# A minibinder against putative tRNA pseudouridine synthase B

The binder covers a surface of putative tRNA pseudouridine synthase B built around a short helix, with neighbouring loops and strands supplying a mix of nonpolar side chains, charges and exposed backbone.

Target sequence: MEIRSRHHLRNDEVRDLEAALSEGLGVSLDGDTYELVELADSPFDLVLVDGRPDACYYEDDPFLTVRGANEHTPQRGVVTVDTGAISFVSDGADVMRPGIVEADEGIEAGDLVAVAEESHGKVLAIGRAKTDGTEMVGDSGKVIESIHHVGDDLYTFAV

Starting binder sequence: DDEAEEAYRKRYEKNREKFKELYEEAEEMDDEEIDEEFREIAKELGMSEKQIEAIKAFLKLLKER

In silico complex, binder last:
Amino acid sequence: MEIRSRHHLRNDEVRDLEAALSEGLGVSLDGDTYELVELADSPFDLVLVDGRPDACYYEDDPFLTVRGANEHTPQRGVVTVDTGAISFVSDGADVMRPGIVEADEGIEAGDLVAVAEESHGKVLAIGRAKTDGTEMVGDSGKVIESIHHVGDDLYTFAV
Amino acid sequence: DDEAEEAYRKRYEKNREKFKELYEEAEEMDDEEIDEEFREIAKELGMSEKQIEAIKAFLKLLKER
């Protein structure tokens, strides 16, 4: 991945980002400086919060990165997977119902979500819900599309 | 899609079985113990370099406080 541009976010853009993260995940970044790093040939742009790559825009949708979600623990918008799913999700696989222990009931189909593991609460991936959170536990079916995961190109990207 | 779902489910269960002990006990293990156990599992599952690096990144994340 290559940097196309890098500049500070305007105050109104910071406000909109914080509002989206508060509404979607119940978190506040509360940073002093916010820099947008636009990436060439990527669906992501990074937001550096005091130099850390904690937030992003995925196809213009604001969210946390996996690094950001482990720094700023999401209070909602979380889907929790069992320990057997860790290697699968960490490899970028979509999430199926049998791997899900619980899901936030406030999640709606189309939402970006954080995928966390049950033993330590670490976030493994960011995904897009294919169903409402109340429909995510079950015997079969892919319900979360994997978008960004621990160890992927975005996770390992050095800014 | 139905065939892809069945293949996914079979791979999921195999991975769950192999990694369960490692993930549940990782906090009691030092980095060398984790690395040795993971290498044995990765060899058994025939994991690619990309898969190995992704899981190593998770294991480092698991150890962070």

The binder has 65 residues, so any higher residue number here belongs to the target. At the start, binder helix 1 lays Tyr8 against target Phe88 and Met96, and Tyr12 near Asp82 and Gly84. Helix 3 runs from Gln51, beside target Asp91, to Phe58 and Leu61, near Leu124 and Lys122.

All structures and binding changes described here are a computational model's predictions, not experimental observations. Each step makes one or more substitutions in the baseline, the best design so far.

## Around the target's short helix

Step 1. Against the baseline, the Arg16Tyr + Glu27Arg variant roughly ties on predicted affinity. Both positions are on helix 1. Tyr16 keeps the arginine's contact with target Gly84 and adds Thr83, while Arg27 gives up the glutamate's hydrogen bond to His120. Binder Tyr12 also loses touch with Ala85 and Gly99. Gains and losses may cancel, and the baseline stays.

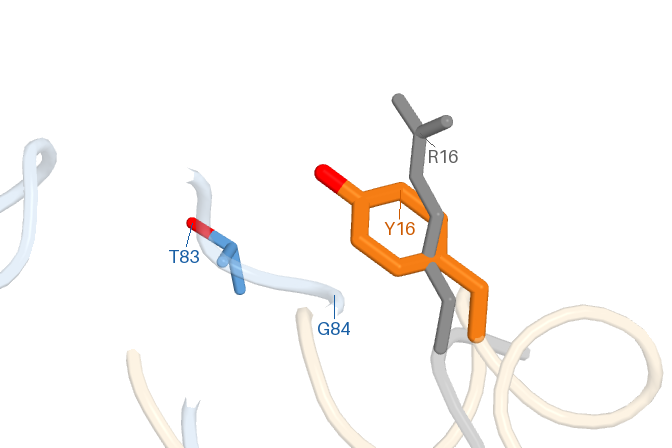
Arg16Tyr beside target Thr83 and Gly84, with the old binder laid onto the new pose, the old side chain gray, the new one orange and target residues blue. In every panel, a dashed line is a polar contact in that particular model; the text goes by what most predictions agree on, which may be fewer bonds.

Step 2. Arg9Lys + Gln51Asn pushes predicted binding upward. Position 9 on helix 1 only grazes the target with either side chain. On helix 3, Gln51 hydrogen-bonds to target Asp91; the shorter Asn51 still rests against it but bonds to the backbone of Ser87 instead. That repositioned amide is a plausible cause, though neither substitution is tested alone. Both are carried forward.

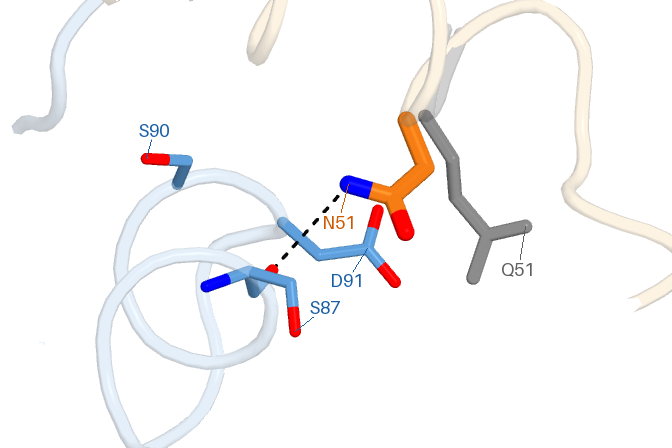
Gln51Asn with target Ser87, Ser90 and Asp91.

Step 3. In the Glu24Asp variant, modelled recognition of the target is about the same. Glu24 on helix 1 merely brushes target Ser119 and His120, and the shorter aspartate makes no lasting contact. There seems to be little to lose here, and the substitution is not kept.

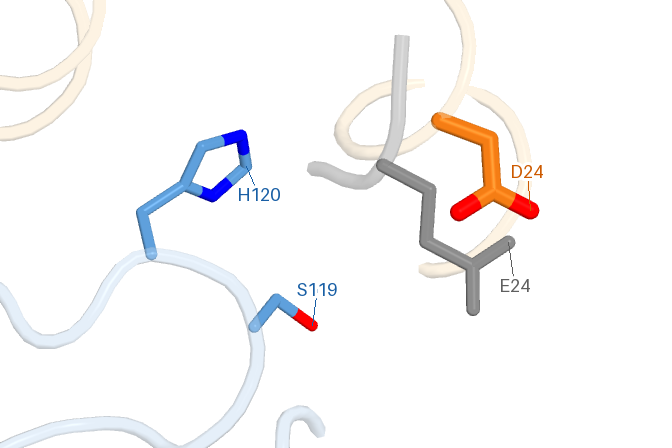
Glu24Asp near target Ser119 and His120.

Step 4. Tyr12Ser + Glu53Arg + Ala54Gly seems to help predicted binding greatly. The small Ser12 stays against target Gly84 and Phe88 but gives up the tyrosine's hydrogen bond to Asp82 and its contacts with Ala85 and Gly99. On helix 3, where Glu53 has no stable partner, Arg53 lies against target Gly151 and hydrogen-bonds to its backbone. Gly54 only skims Ser90, on which the alanine rests.

Elsewhere, binder Tyr8 reaches Pro98, Lys50 bonds to the Asp91 backbone and Asn51 gains a bond to Ser87, while Asn15 loosens from Ser87 and Phe88. Less bulk may let both helices settle differently, but the credit cannot be divided. All three substitutions enter the baseline.

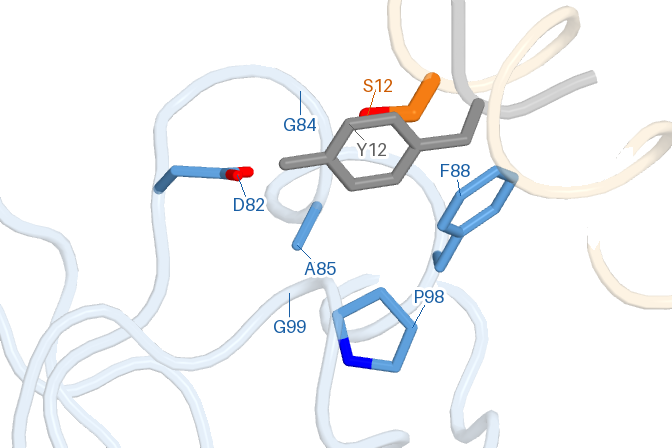
Tyr12Ser among target Asp82, Gly84, Ala85, Phe88, Pro98 and Gly99.

## Helix 1 and target Phe88

Step 5. Tyr8Phe is predicted to disfavor complex formation strongly. The ring still sits on target Phe88, Met96 and Pro98 and adds Gly99, and binder Glu5 and Lys9 gain contacts too. These contacts do not explain the loss. Since only the hydroxyl is removed, the site appears to prefer a ring with a polar tip. Tyr8 stays.

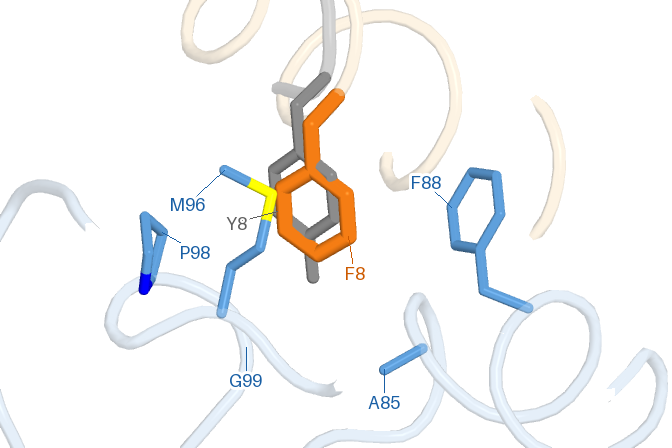
Tyr8Phe with target Phe88, Met96, Pro98 and Gly99.

Step 6. Once Asn15Leu is introduced, the design is expected to become a much weaker binder. Asn15 lightly touches target Gly84, Ser87 and Phe88, whereas leucine presses against the last two. Binder Glu5 and Lys9 gain contacts, but Arg53 no longer lies against Gly151. A branched nonpolar group may fit this partly polar spot less well than a small amide. The baseline keeps Asn15.

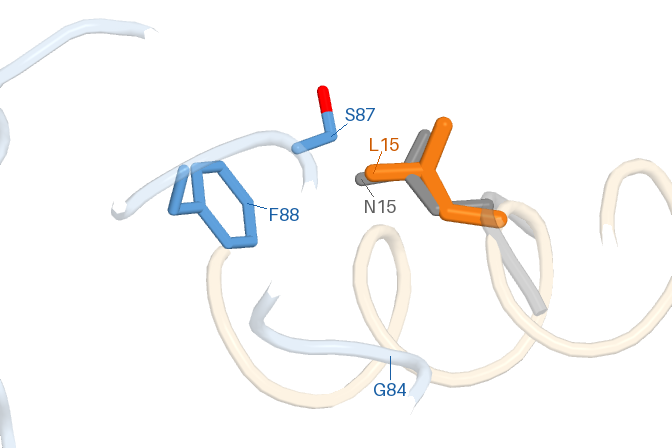
Asn15Leu beside target Gly84, Ser87 and Phe88.

## Helix 3 near target Lys122, and the middle of helix 1

Step 7. Against the baseline, the Arg53Tyr + Leu61His variant loses heavily on predicted affinity. It replaces the arginine that bonds to target Gly151 and the leucine that rests on Asn70 and Lys122. The variant cannot be placed reliably on the target, so its contacts are unknown. Histidine may be too polar to stand in for leucine, but either substitution could be responsible. Neither is kept.

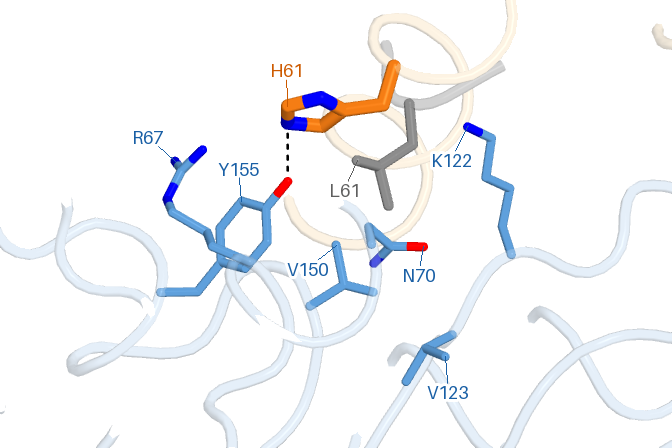
Leu61His with target Asn70, Lys122, Val123, Val150 and Tyr155.

Step 8. Asn15Tyr + Arg16Trp pushes computed binding sharply downward. Tyr15 leans on target Ser87, and Trp16 meets Thr83 in place of the arginine's salt bridge to Asp82 and contact with Gly84. Binder Asn51 also loses a hydrogen bond to Ser87. Two large rings seem a poor trade for those polar interactions, and both are dropped.

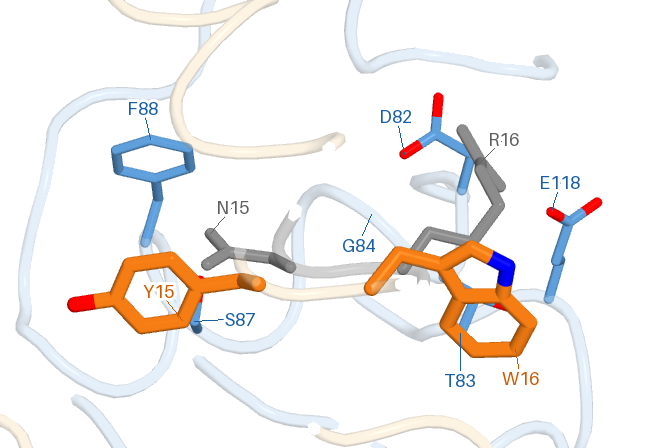
Arg16Trp + Asn15Tyr around target Asp82, Thr83, Gly84, Ser87 and Phe88.

Step 9. In the Phe58Asn variant, predicted recognition of the target is far poorer. Phe58 on helix 3 nestles among target Ile86, Glu117, Lys122 and Leu124, and no dependable bound arrangement emerges with asparagine. A small amide probably cannot replace a ring that covers nonpolar side chains and the carbon stems of charged ones. Phe58 stays.

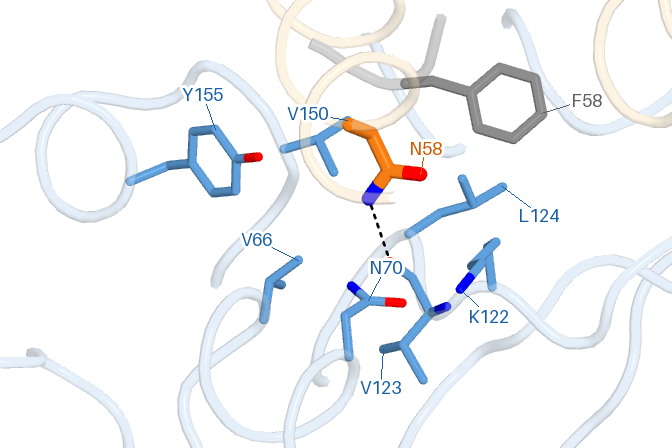
Phe58Asn with target Asn70, Lys122, Leu124 and Val150.

Step 10. Arg11Val + Leu61Lys + Glu64Arg seems to hurt predicted binding severely. In the baseline, Arg11 on helix 1 lies on target Phe88, Leu61 contacts Asn70 and Lys122, and the loop residue Glu64 brushes Lys122. The variant's placement is too uncertain to give contacts. New positive charges near Lys122 could repel it, and valine may fall short of Phe88, but these effects are not separated. The baseline is unchanged.

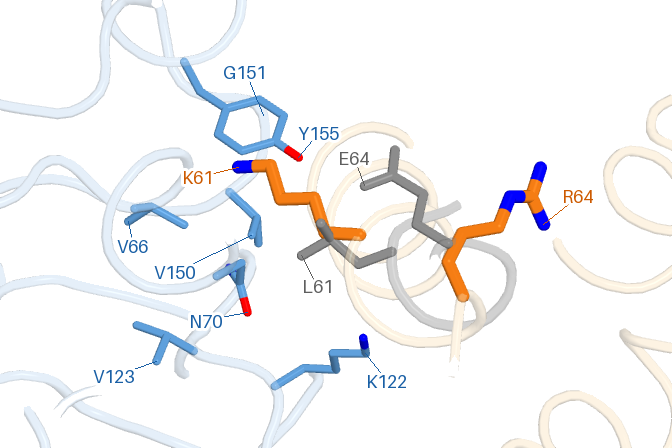
Leu61Lys + Glu64Arg near target Asn70, Lys122, Val150 and Tyr155, with the variant laid onto the earlier design's pose.

## Along helix 1 and across to helix 3

Step 11. Lys20Gly likely favors complex formation, according to the prediction. Neither residue holds a contact with the target, and the changes appear earlier along helix 1. Tyr8 gains a hydrogen bond to the backbone of target Gly99, and Asn15 settles on Gly84 and bonds to its backbone. Glycine usually destabilizes a helix, but here its flexibility may allow a better fit. Gly20 joins the baseline.

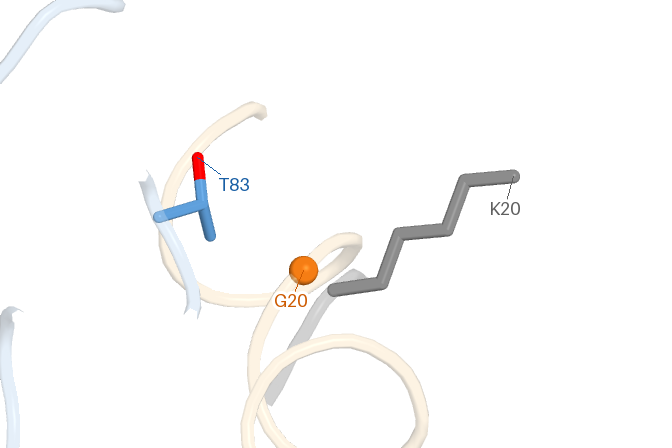
Lys20Gly with target Thr83.

Step 12. Once Tyr8Phe + Lys50Ser + Leu61Phe is introduced, the design becomes a far weaker binder in the model. Phe8 lacks the hydroxyl suited to bonding with target Gly99, Ser50 may be too short to reach the Asp91 backbone as lysine does, and Phe61 may crowd Asn70. No trustworthy structure of the complex is available to check these ideas. None of the substitutions is kept.

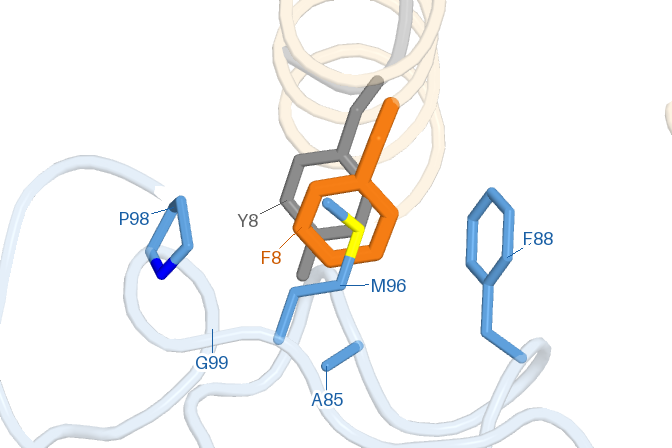
Tyr8Phe beside target Ala85, Phe88, Met96, Pro98 and Gly99.

Step 13. Against the baseline, the Tyr8Phe + Glu40Arg variant loses on computed affinity. Position 40 on helix 2 has no regular target partner before or after. Phe8 keeps the ring contacts and touches target Gly99, but the hydrogen bond to that backbone is gone, and new contacts from binder Glu5 and Lys9 do not rescue the design. Together with step 5, this points to the hydroxyl, although Arg40 may also influence the result. The baseline stays.

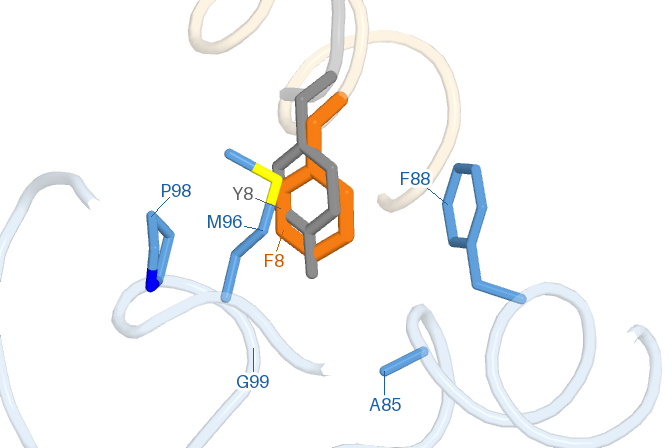
Tyr8Phe among target Phe88, Met96, Pro98 and Gly99.

Step 14. Asn15Gln + Glu24Asp + Ala57Gln pushes predicted binding steeply downward. The longer Gln15 bonds to target Ser87 instead of the Gly84 backbone, and Asp24 remains peripheral. On helix 3, Gln57 keeps the alanine's contact with Val150 but swaps Tyr155 for Gly151. Binder Tyr8, Lys50 and Asn51 all lose hydrogen bonds to the target backbone. Glu24Asp alone is about neutral in step 3, so suspicion falls on one or both glutamines. All three are discarded.

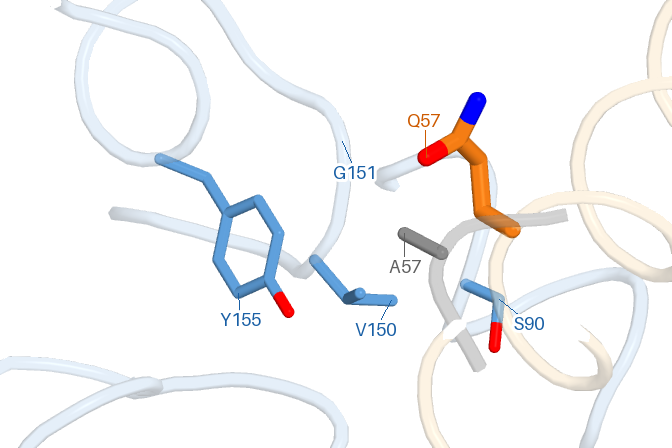
Ala57Gln with target Ser90, Val150, Gly151 and Tyr155.

## The first turns of helix 3

Step 15. In the Ser48Lys + Arg53Lys variant, modelled recognition of the target is much poorer. Ser48, in the loop before helix 3, grazes target Asp91, while Lys48 finds no lasting partner. Lys53 sits more firmly on Gly151 than Arg53, which in this baseline only brushes it. Binder Asn15 and Asn51 gain bonds to Ser87 and Asp91, respectively, but Asn15 and Lys50 lose theirs to the target backbone. That exchange may be the cost, and neither substitution is kept.

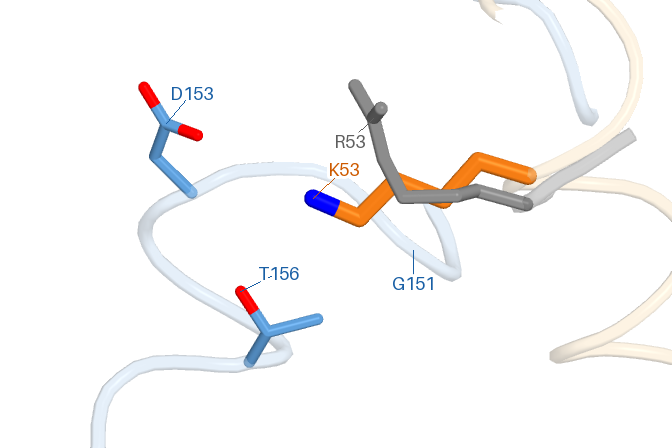
Arg53Lys near target Gly151, Asp153 and Thr156.

Step 16. Ile55Ala is expected to disfavor complex formation strongly. Ile55 rests on target Ser87, which alanine hardly reaches. Binder Glu5 and Lys9 gain contacts, but Tyr8, Lys50 and Asn51 lose their bonds to the backbone of Gly99, Asp91 and Ser87. The isoleucine's bulk may hold both helices in position for those bonds. Ile55 stays.

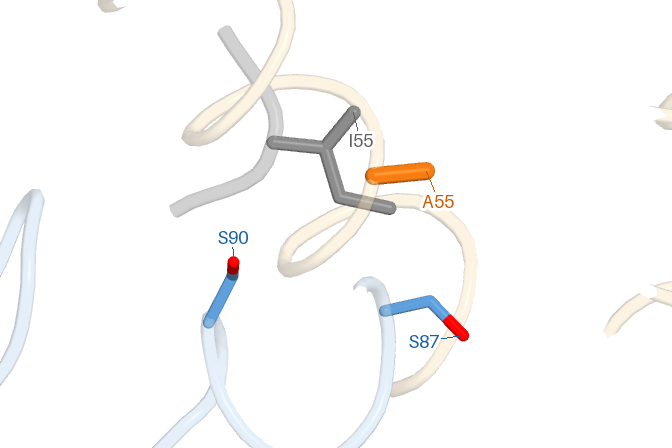
Ile55Ala beside target Ser87 and Ser90.

## The whole interface

The best design overall is the baseline from step 11. It carries Arg9Lys + Tyr12Ser + Lys20Gly + Gln51Asn + Glu53Arg + Ala54Gly and is predicted to bind far better than the start, with a confidently modelled interface.

Final binder sequence: DDEAEEAYKKRSEKNREKFGELYEEAEEMDDEEIDEEFREIAKELGMSEKNIRGIKAFLKLLKER

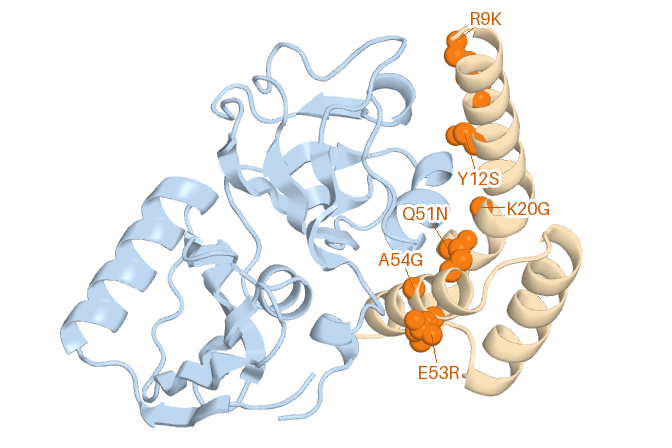
The whole final complex, with the target pale blue, the binder pale orange and side chains that differ from the start as orange spheres.

The predictions favor a binder that combines nonpolar packing with hydrogen bonds to the target's exposed backbone. On helix 1, that means tyrosine at position 8, with its ring on target Phe88, Met96 and Pro98 and its hydroxyl available to Gly99, and a short amide at 15 for Gly84. Arg16 pairs with target Asp82, although an early variant containing tyrosine there ties.

On helix 3, the clearest preferences are a large nonpolar side chain at 55 and the phenylalanine ring at 58. Lys50 and Asn51 near target Asp91, Arg53, a small Ala57 and an aliphatic Leu61 are also favored, on evidence from combined substitutions only. Small residues can help, as glycine at 20 does alone and Ser12 and Gly54 may do as part of a group.

The predictions argue against removing the Tyr8 hydroxyl, enlarging Asn15, or shrinking Ile55 or Phe58, and less certainly against polar, charged or aromatic replacements for Leu61. Extra contacts from binder Glu5 and Lys9 recur in variants predicted to bind less well, so they appear to be no substitute for a good fit around the target's short helix.